Target, Sigma 54 modulation protein / S30EA ribosomal protein from Archaea (possibly one domain of it): MEKTEQIQLKGIELLDEKEKKIADKLFDEYYTKIKRKIKNLTSLRIHIKEYNKEGKRKKYSINAETVSSGKIFKANSSDWNFAATIHDVFNKILTQAEHAYHTSDQH

Starting binder, a 90-residue minibinder: MSKVEQVEAKIREILQLLEEKRYKEAKEGTKELYRMAKEAFSGYETDELDDTLKGLKAAGGLPMLIHLPSIQMLGQAQNLIEMARAEEAQ

A model of the two together, with the target as the first chain:
């Protein structure tokens, strides 16, 4: 029996209904990309934080970590736009993975 | 069938329902999964388990937010089953 990667979603209970729908769509898109780009993924951790600033708008902070065979990629992003924060943090992860594998392939 | 194996079977059922886009049934199944997992893993109280259970409870019936916590719970169940079988084989 093959082992399933460990996935941790922390902070989704803080999201309102609109934010949950955004997260649902974008996590689907990026989870697919991560599984394709990062071979033998063993762990994916996503931690969402929300901060009230000046009483009217939320600022979002997302930390993401992927663990695979001997490689760990970490990223964080903060923005007033929830979708933009998700895009940015996962693109940072994917960019790190692409650079790591391109360097290995050159040898 | 052990409680852990029952949790694994329920998770596979929910993942199949999500694949078939049967979201109402997956939502109902996730409520049952939450109850089953709390009972089955009562001796394994870790921050990671607690966060996973919070995620299951908070998912609101949305497919991906149910899917990802279910994968995590499946991994926990599979690890426990594998460890028990390894112990039997010595």
């Amino acid at each position: 029996m093959e082992k399933t990667e460990q996935i941790q979603l922390k902070g989704i209970e803080l999201l309102d209904e609109k934010e949950k729908k955004i997260a649902d769509k974008l996590f689907d898109e990026y989870y697919t990309k991560i599984k394709r780009k990062i071979k033998n993924l063993t762990s994916l951790r996503i931690h969402i934080k929300e901060y009230n600033k000046e009483g009217k708008r939320k600022k979002y902070s997302i930390n993401a970590e992927t663990v695979s065979s001997g490689k760990i990629f970490k990223a964080n992003s903060s923005d007033w736009n929830f979708a933009a924060t998700i895009h940015d943090v996962f693109n940072k992860i994917l960019t790190q993975a692409e650079h790591a594998y391109h360097t290995s392939d050159q040898h | 069938m052990s409680k852990v194996e029952q949790v694994e079977a329920k998770i596979r059922e929910i993942l199949q329902l999500l694949e078939e886009k049967r979201y109402k049934e997956a939502k109902e199944g996730t409520k049952e999964l939450y109850r089953m997992a709390k009972e089955a893993f009562s001796g394994y109280e870790t921050d990671e388990l607690d966060d996973t259970l919070k995620g299951l409870k908070a998912a609101g019936g949305l497919p991906m937010l149910i899917h990802l916590p279910s994968i995590q719970m499946l991994g926990q169940a599979q690890n426990l089953i594998e460890m028990a079988r390894a112990e039997e084989a010595q």

The site on the target combined three surfaces: the N-terminal loop (Met1 to Glu5), the strand that follows it (Gln6 to Leu9), and the faces of two helices, one carrying Ile12 and Glu13, the other running from Lys20 to Tyr31. The middle of the site was greasy (Ile7, Leu9, Ile12, Phe27, Tyr31), and its edges were charged or polar.

The starting binder covered it mostly with helix 4. Its Met64, Leu65, Leu68 and Ile71 lay over the greasy middle, Gln72 hydrogen-bonded to the backbone of the target's Ile7, and Glu82 formed a salt bridge with the target's Lys3. Ala58 in helix 3 and Leu62 in the loop before helix 4 met the helical side.

All structures and binding changes reported here are a computer model's predictions; none was observed in an experiment. "The template" means the best design so far, to which each mutant's edits were made.

## Mutant 1: R12K, L68F, I71P

The predicted affinity conferred by R12K, L68F and I71P together trailed the template's by a wide margin, so the template stayed as it was. Arg12, in helix 1, had only grazed the target's Met1. In helix 4, Leu68 had nestled among Ile7, Leu9, Phe27 and Tyr31, and Ile71 had covered Glu5, Ile7 and Tyr31. The model could not place the mutant reliably, leaving no new contacts to read. Proline often strains a helix, which may have hurt at 71, but the three edits were not separated.

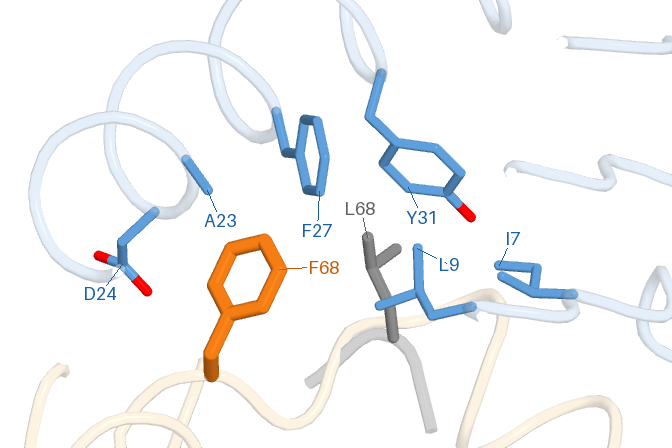
L68F laid onto the earlier design's pose, with the old side chain gray, the new one orange, and target residues Ile7, Leu9, Phe27 and Tyr31 among those in blue. Dashes in these pictures mark polar contacts in a single prediction; the text follows the consensus of the predictions, so the two can differ.

## Mutant 2: E48T, P63K, M64I

With E48T, P63K and M64I, the modelled interface was plausibly far less stable, and the template was kept. Glu48 in helix 3 had lightly touched the target's Gln6 and Gln8, and Pro63 at the start of helix 4 had brushed Asp24. Met64 had done more, covering Asp24, Phe27 and Asp28 while its backbone hydrogen-bonded to Asp24. No dependable placement came back for the mutant. Isoleucine is shorter than methionine and may have reached less of this surface, though the loss cannot be pinned on one edit.

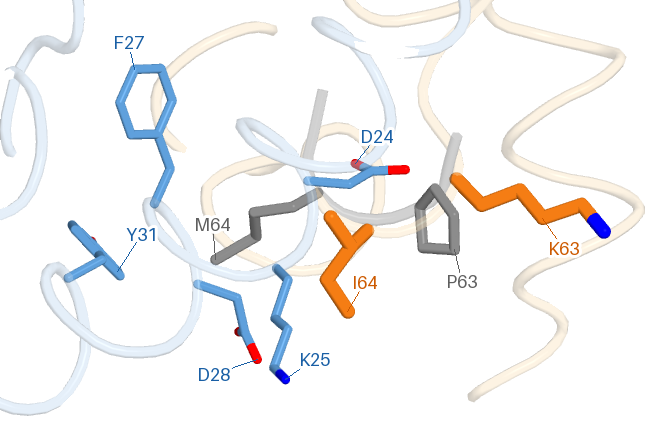
M64I and P63K beside target residues Asp24, Phe27, Asp28 and Tyr31.

## Mutant 3: D51H, L62V, I71L

Were the binder to take on D51H, L62V and I71L, the expected result would be a loss of binding; the template did not change. In helix 3, His51 still met the target's Lys10, as Asp51 had. In the loop, Val62 kept Lys20 and Asp24 but lost Lys21. In helix 4, Leu71 kept Ile7 but lost Glu5 and Tyr31. Leu65 also lost its contacts with Asp24. Valine's smaller size may explain the thinner cover at 62, but the edits were tested only together.

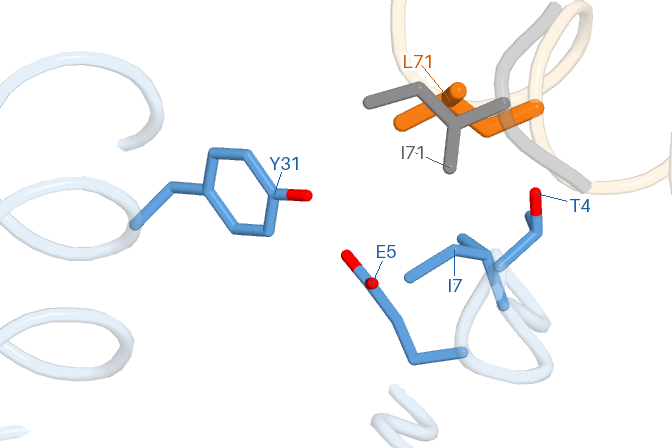
I71L beside target residues Thr4, Glu5, Ile7 and Tyr31.

## Mutant 4: L74I

The predicted affinity conferred by L74I fell far below the template's, and the edit was dropped. Leu74 sat in helix 4, where it only grazed the target's Thr4. The mutant had no trustworthy placement, so its own contacts could not be compared. Leucine and isoleucine are equally greasy and almost the same size, and so slight a contact does not explain so large a predicted drop.

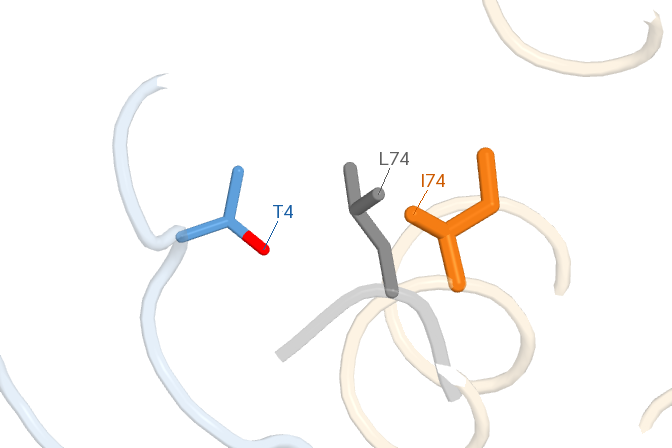
L74I beside target residue Thr4.

## Mutant 5: Q6K, P69F, G75A

With Q6K, P69F and G75A, the modelled interface was plausibly more stable, and all three edits were carried into the template. Residue 6, in helix 1, had no steady contact with the target before or after. In helix 4, Pro69 had met only Leu9, while Phe69 covered both Leu9 and Ile12. Ala75 lightly touched Thr4, Glu5 and Gln6, where Gly75 had reached only Thr4. Gln72 gained a hydrogen bond to the backbone of Leu9, although a few contacts were lost elsewhere. The larger side chain at 69 probably covered more of the greasy surface, but the gain belongs to the set.

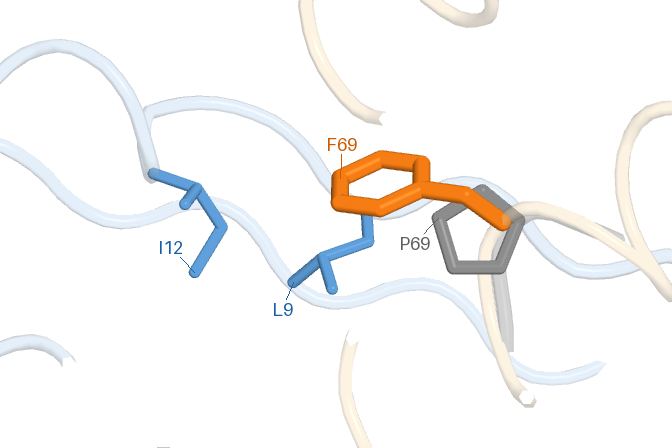
P69F beside target residues Leu9 and Ile12.

## Mutant 6: L68R, F69L, L74F

Were the binder to take on L68R, F69L and L74F, the expected result would be a large loss of binding. The template stayed put. All three positions lie in helix 4. Leu68 had covered the target's Leu9, Phe27 and Tyr31; Arg68 touched Ile7 and Tyr31 instead. Leu69 kept Leu9 but lost Ile12, and Phe74 lost Thr4. Nearby, Leu65 no longer met Phe27. A charged arginine is a poor match for so greasy a patch, which may have contributed, though no edit was tested alone.

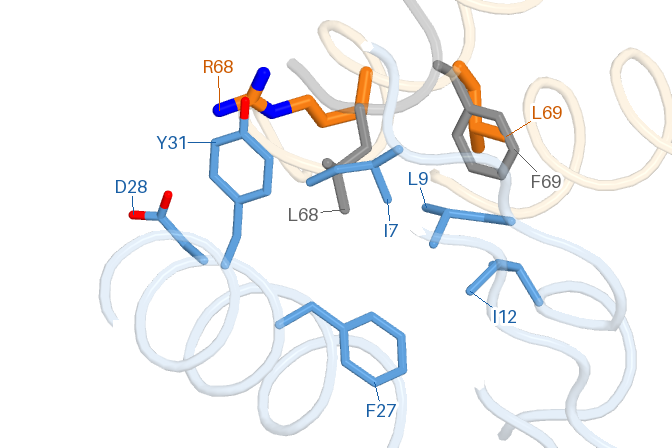
L68R and F69L beside target residues Ile7, Leu9, Ile12, Phe27 and Tyr31.

## Mutant 7: A58L

The predicted affinity conferred by A58L about equalled the template's, so the template was left alone. Ala58, in helix 3, had rested on the target's Glu13 while its backbone hydrogen-bonded to Lys20. Leu58 kept both interactions and added Ile12, and Leu68 regained Ile7. The longer greasy side chain evidently fitted in the model, but the extra contact brought no predicted benefit.

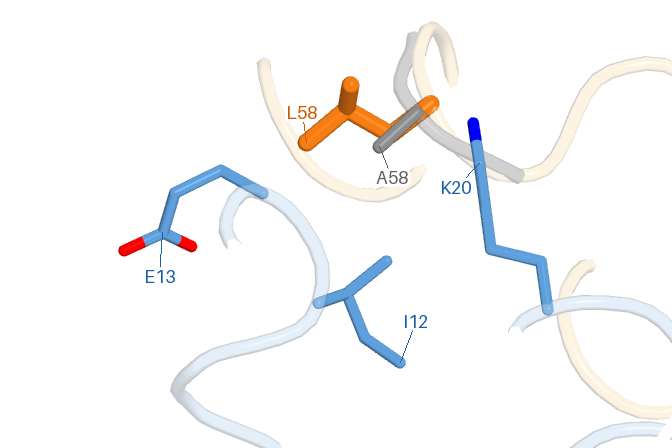
A58L beside target residues Ile12, Glu13 and Lys20.

## Mutant 8: L62D

With L62D, the modelled interface was plausibly far less stable, and the template was retained. Leu62, in the loop before helix 4, had lain against the target's Lys20, Lys21 and Asp24. An aspartate there might have been expected to pair with the lysines, yet the model found no reliable placement. Losing leucine's greasy bulk is a likely reason, and here the edit stood alone.

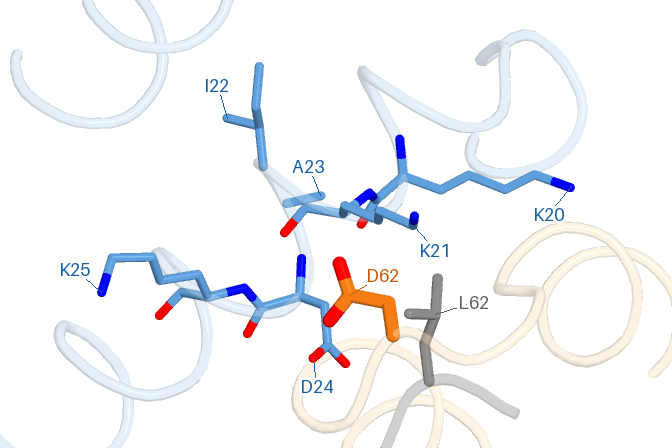
L62D laid onto the earlier design's pose, beside target residues Lys20, Lys21 and Asp24.

## Mutant 9: A58H, L65S, L74Y

Were the binder to take on A58H, L65S and L74Y, the expected result would be a large loss of binding, and none of the three was kept. Leu65, in helix 4, had covered the target's Ile12, Asp24 and Phe27, with its backbone hydrogen-bonded to Asp24. Ala58 had met Glu13 and Lys20, and Leu74 had met Thr4. The mutant's placement was too uncertain to read. Small, polar serine could not replace leucine's greasy contacts, a plausible contributor among three untested singly.

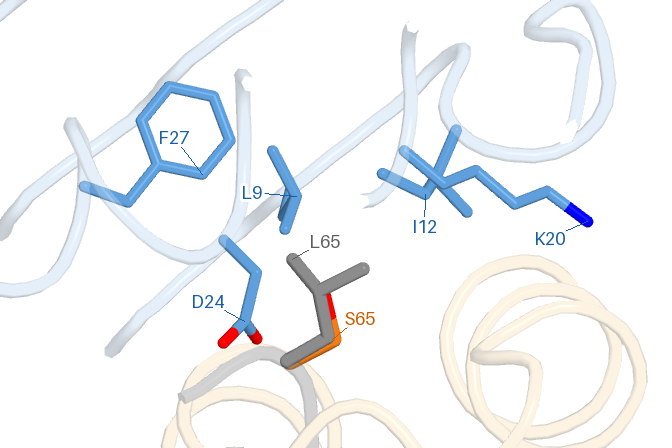
L65S beside target residues Leu9, Ile12, Lys20, Asp24 and Phe27.

## Mutant 10: L65W, I71N, L74S

The predicted affinity conferred by L65W, I71N and L74S together was far below the template's, which remained in use. All three edits fell in helix 4. Leu65 had covered the target's Ile12, Asp24 and Phe27; Ile71 had covered Thr4, Glu5 and Ile7; Leu74 had met Thr4. Again the model gave no dependable arrangement. Polar asparagine is a weak substitute for isoleucine against Ile7, and tryptophan may be too bulky at 65, but the combination hides which mattered.

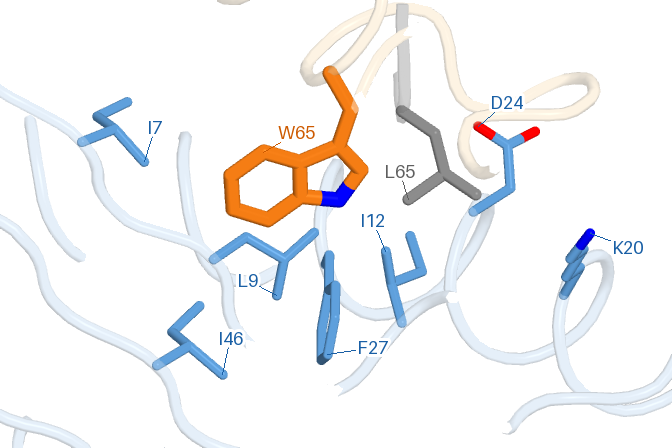
L65W beside target residues Leu9, Ile12, Lys20, Asp24 and Phe27.

## Mutant 11: A75S

With A75S, the modelled interface was plausibly as stable as before, and the template was not changed. Ala75, in helix 4, had lightly touched the target's Thr4, Glu5 and Gln6. Ser75 settled more firmly on Gln6 alone. Both side chains are small, which probably explains why the exchange made so little predicted difference.

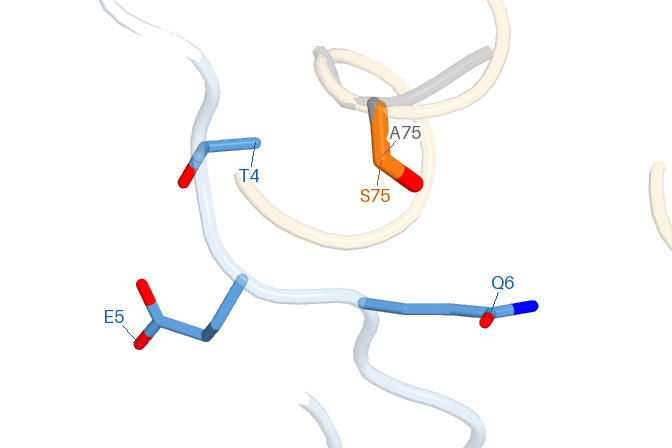
A75S beside target residues Thr4, Glu5 and Gln6.

## Mutant 12: I71A, Q72Y, L74Y

Were the binder to take on I71A, Q72Y and L74Y, the expected result would be a large loss of binding; the template held. In helix 4, Ala71 only grazed the target's Thr4 and Ile7, where Ile71 had covered both along with Glu5. Tyr72 still lay on Ile7 and Gln8 but lost the hydrogen bond that Gln72 had made to the backbone of Leu9. Tyr74 barely met Thr4. Alanine's small size may have left Ile7 poorly covered, though the edits were not tried apart.

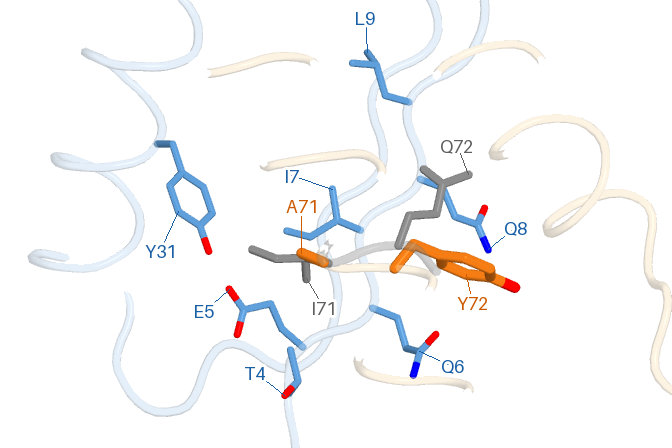
Q72Y and I71A beside target residues Thr4, Glu5, Ile7, Gln8 and Leu9.

## Mutant 13: L65G, F69N, E82Q

The predicted affinity conferred by L65G, F69N and E82Q trailed the template's by a wide margin, and the edits were set aside. In helix 4, Gly65 kept only a faint touch on the target's Leu9, losing Ile12, Asp24 and Phe27. Asn69 grazed Leu9 and lost Ile12. Gln82 had no steady contact, so the salt bridge from Glu82 to Lys3 was gone. Glycine has no side chain to cover the greasy surface, a likely factor, but the loss is shared among three edits.

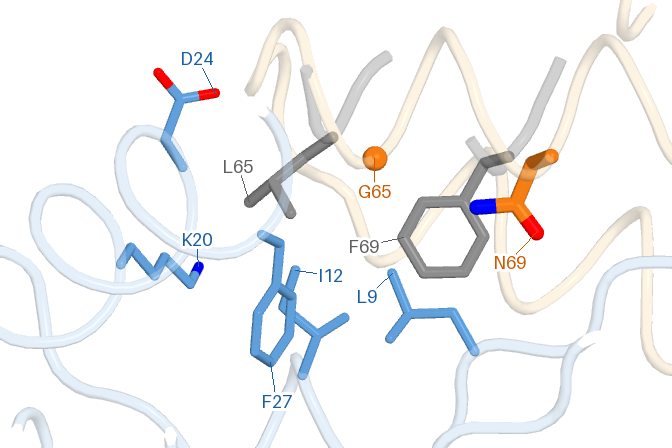
L65G and F69N beside target residues Leu9, Ile12, Asp24 and Phe27.

## Mutant 14: F69K

With F69K, the modelled interface was plausibly as stable as before, and Phe69 stayed in the template. Lys69, in helix 4, still lay along the target's Leu9 and Ile12 and added a hydrogen bond to the backbone of Leu9. Glu82 lost its salt bridge with Lys3, without any clear predicted cost overall. Lysine's long carbon chain probably stood in for the aromatic ring, so the ring itself did not seem essential.

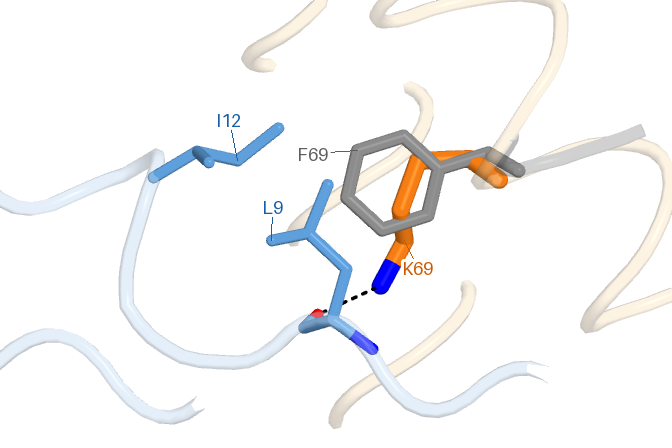
F69K beside target residues Leu9 and Ile12.

## Mutant 15: L65R

Were the binder to take on L65R, the expected result would be a large loss of binding, and the template kept its leucine. Leu65 had covered the target's Ile12, Asp24 and Phe27 from helix 4. With arginine, the model found no reliable placement, even though Asp24 offered a negative partner. The likely reason is that a charged side chain suits the greasy surroundings poorly; this edit was tested alone.

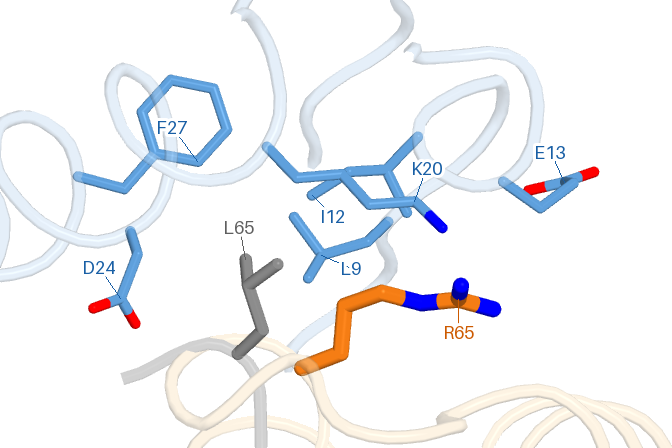
L65R beside target residues Leu9, Ile12, Asp24 and Phe27.

## Mutant 16: A58S, F69M, Q72R

The predicted affinity conferred by A58S, F69M and Q72R trailed the template's, which was kept. Ser58, in helix 3, retained the target's Glu13 and Lys20 and added Ile12. In helix 4, Met69 still covered Leu9 and Ile12, and Arg72 kept Ile7, Gln8 and the hydrogen bond to the backbone of Leu9. Farther off, Leu65 lost Ile12 and Glu82 lost Lys3. The edited positions held their contacts, so these do not explain the decline.

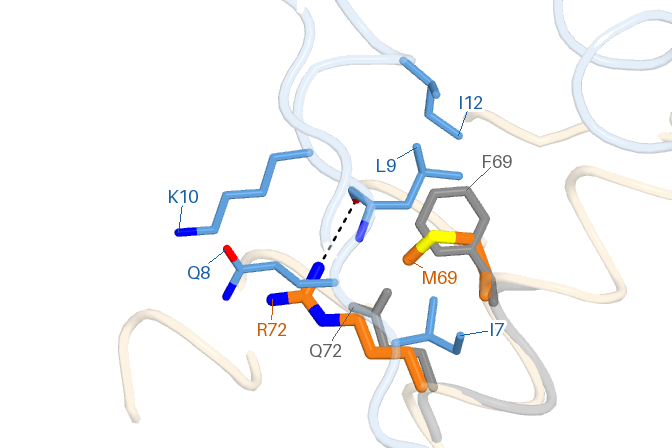
Q72R and F69M beside target residues Ile7, Gln8, Leu9 and Ile12.

## Mutant 17: Q72W, L74W, N79H

With Q72W, L74W and N79H, the modelled interface was plausibly as stable as before, and the template went forward without them. Trp72, in helix 4, covered the target's Ile7, Gln8 and Leu9 and hydrogen-bonded to the backbone of Ile7, replacing Gln72's bond to the backbone of Leu9. Trp74 stayed on Thr4. His79 lost the hydrogen bond that Asn79 had made to Lys3. Tryptophan's broad greasy surface may have offset that loss.

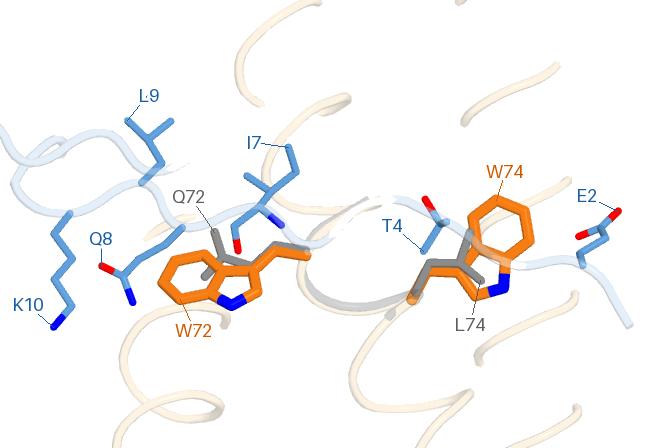
Q72W and L74W beside target residues Thr4, Ile7, Gln8 and Leu9.

## Mutant 18: L74I

Were the binder to take on L74I, now alongside Lys6, Phe69 and Ala75, the expected result would be an improvement in binding, and the edit entered the template. Ile74, in helix 4, touched the target's Thr4 more lightly than Leu74 had. Around it, Pro63 met Asp24, Ala75 settled on Gln6, and Asn79 gained a hydrogen bond to Gln6. The same edit had been predicted to do great harm in the starting binder. Its effect therefore seemed to depend on its surroundings, and the contacts do not show why.

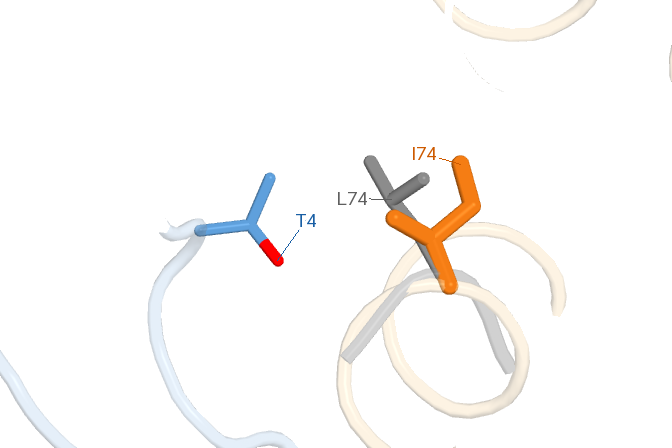
L74I in the later template, beside target residue Thr4.

## Mutant 19: L65H

The predicted affinity conferred by L65H fell far below the template's, and leucine was kept. From helix 4, His65 still met the target's Ile12 and Asp24, held the backbone hydrogen bond to Asp24 and added one from its side chain. It also reached Lys20 and Ala23, but it lost Phe27. A polar ring in place of greasy leucine probably cost more than the added hydrogen bond returned.

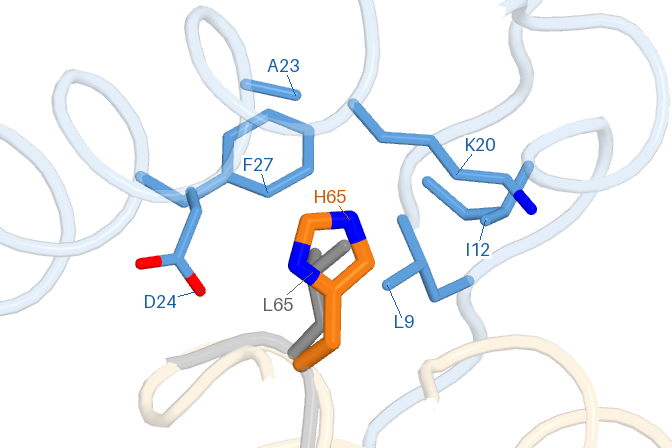
L65H beside target residues Ile12, Lys20, Ala23, Asp24 and Phe27.

## The design that came through

The best design overall was the template from mutant 18, carrying Q6K, P69F, G75A and L74I. Its predicted binding was far better than the starting binder's: MSKVEKVEAKIREILQLLEEKRYKEAKEGTKELYRMAKEAFSGYETDELDDTLKGLKAAGGLPMLIHLFSIQMIAQAQNLIEMARAEEAQ

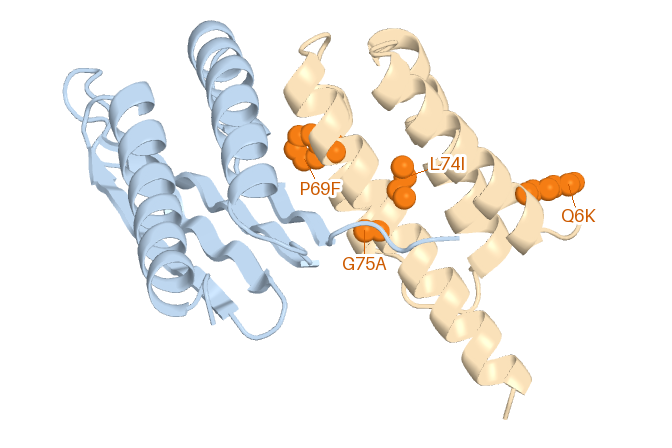
The whole final complex, with the target pale blue, the binder pale orange, and the side chains that differ from the start shown as orange spheres.

## What this target wants

The predictions favor a binder that lays a greasy helix across Ile7, Leu9, Ile12, Phe27 and Tyr31. Position 65 gave the clearest lesson: leucine suited it, while arginine and histidine, each tested alone, were predicted to be very costly. Leucine also served best at 62, where aspartate alone did great harm. Keeping Met64, Leu68 and Ile71 looks wise, but their replacements were tried only in groups.

Position 69 favored a side chain long enough to span Leu9 and Ile12; phenylalanine and lysine did about equally well. Position 58 accepted alanine or leucine, and 75 accepted alanine or serine. At 72, glutamine's hydrogen bond to the target's backbone was useful but perhaps replaceable, since tryptophan was tolerated within a group. Isoleucine at 74 helped only in the later template, so it should be retested whenever its neighbors change.

At the polar edge, Gln78, Asn79 and Glu82 suited Thr4, Lys3 and the nearby backbone, though losing the salt bridge to Lys3 was not always costly. Above all, the predictions advise against putting charge or polarity into the greasy center, even where an oppositely charged residue lies close by.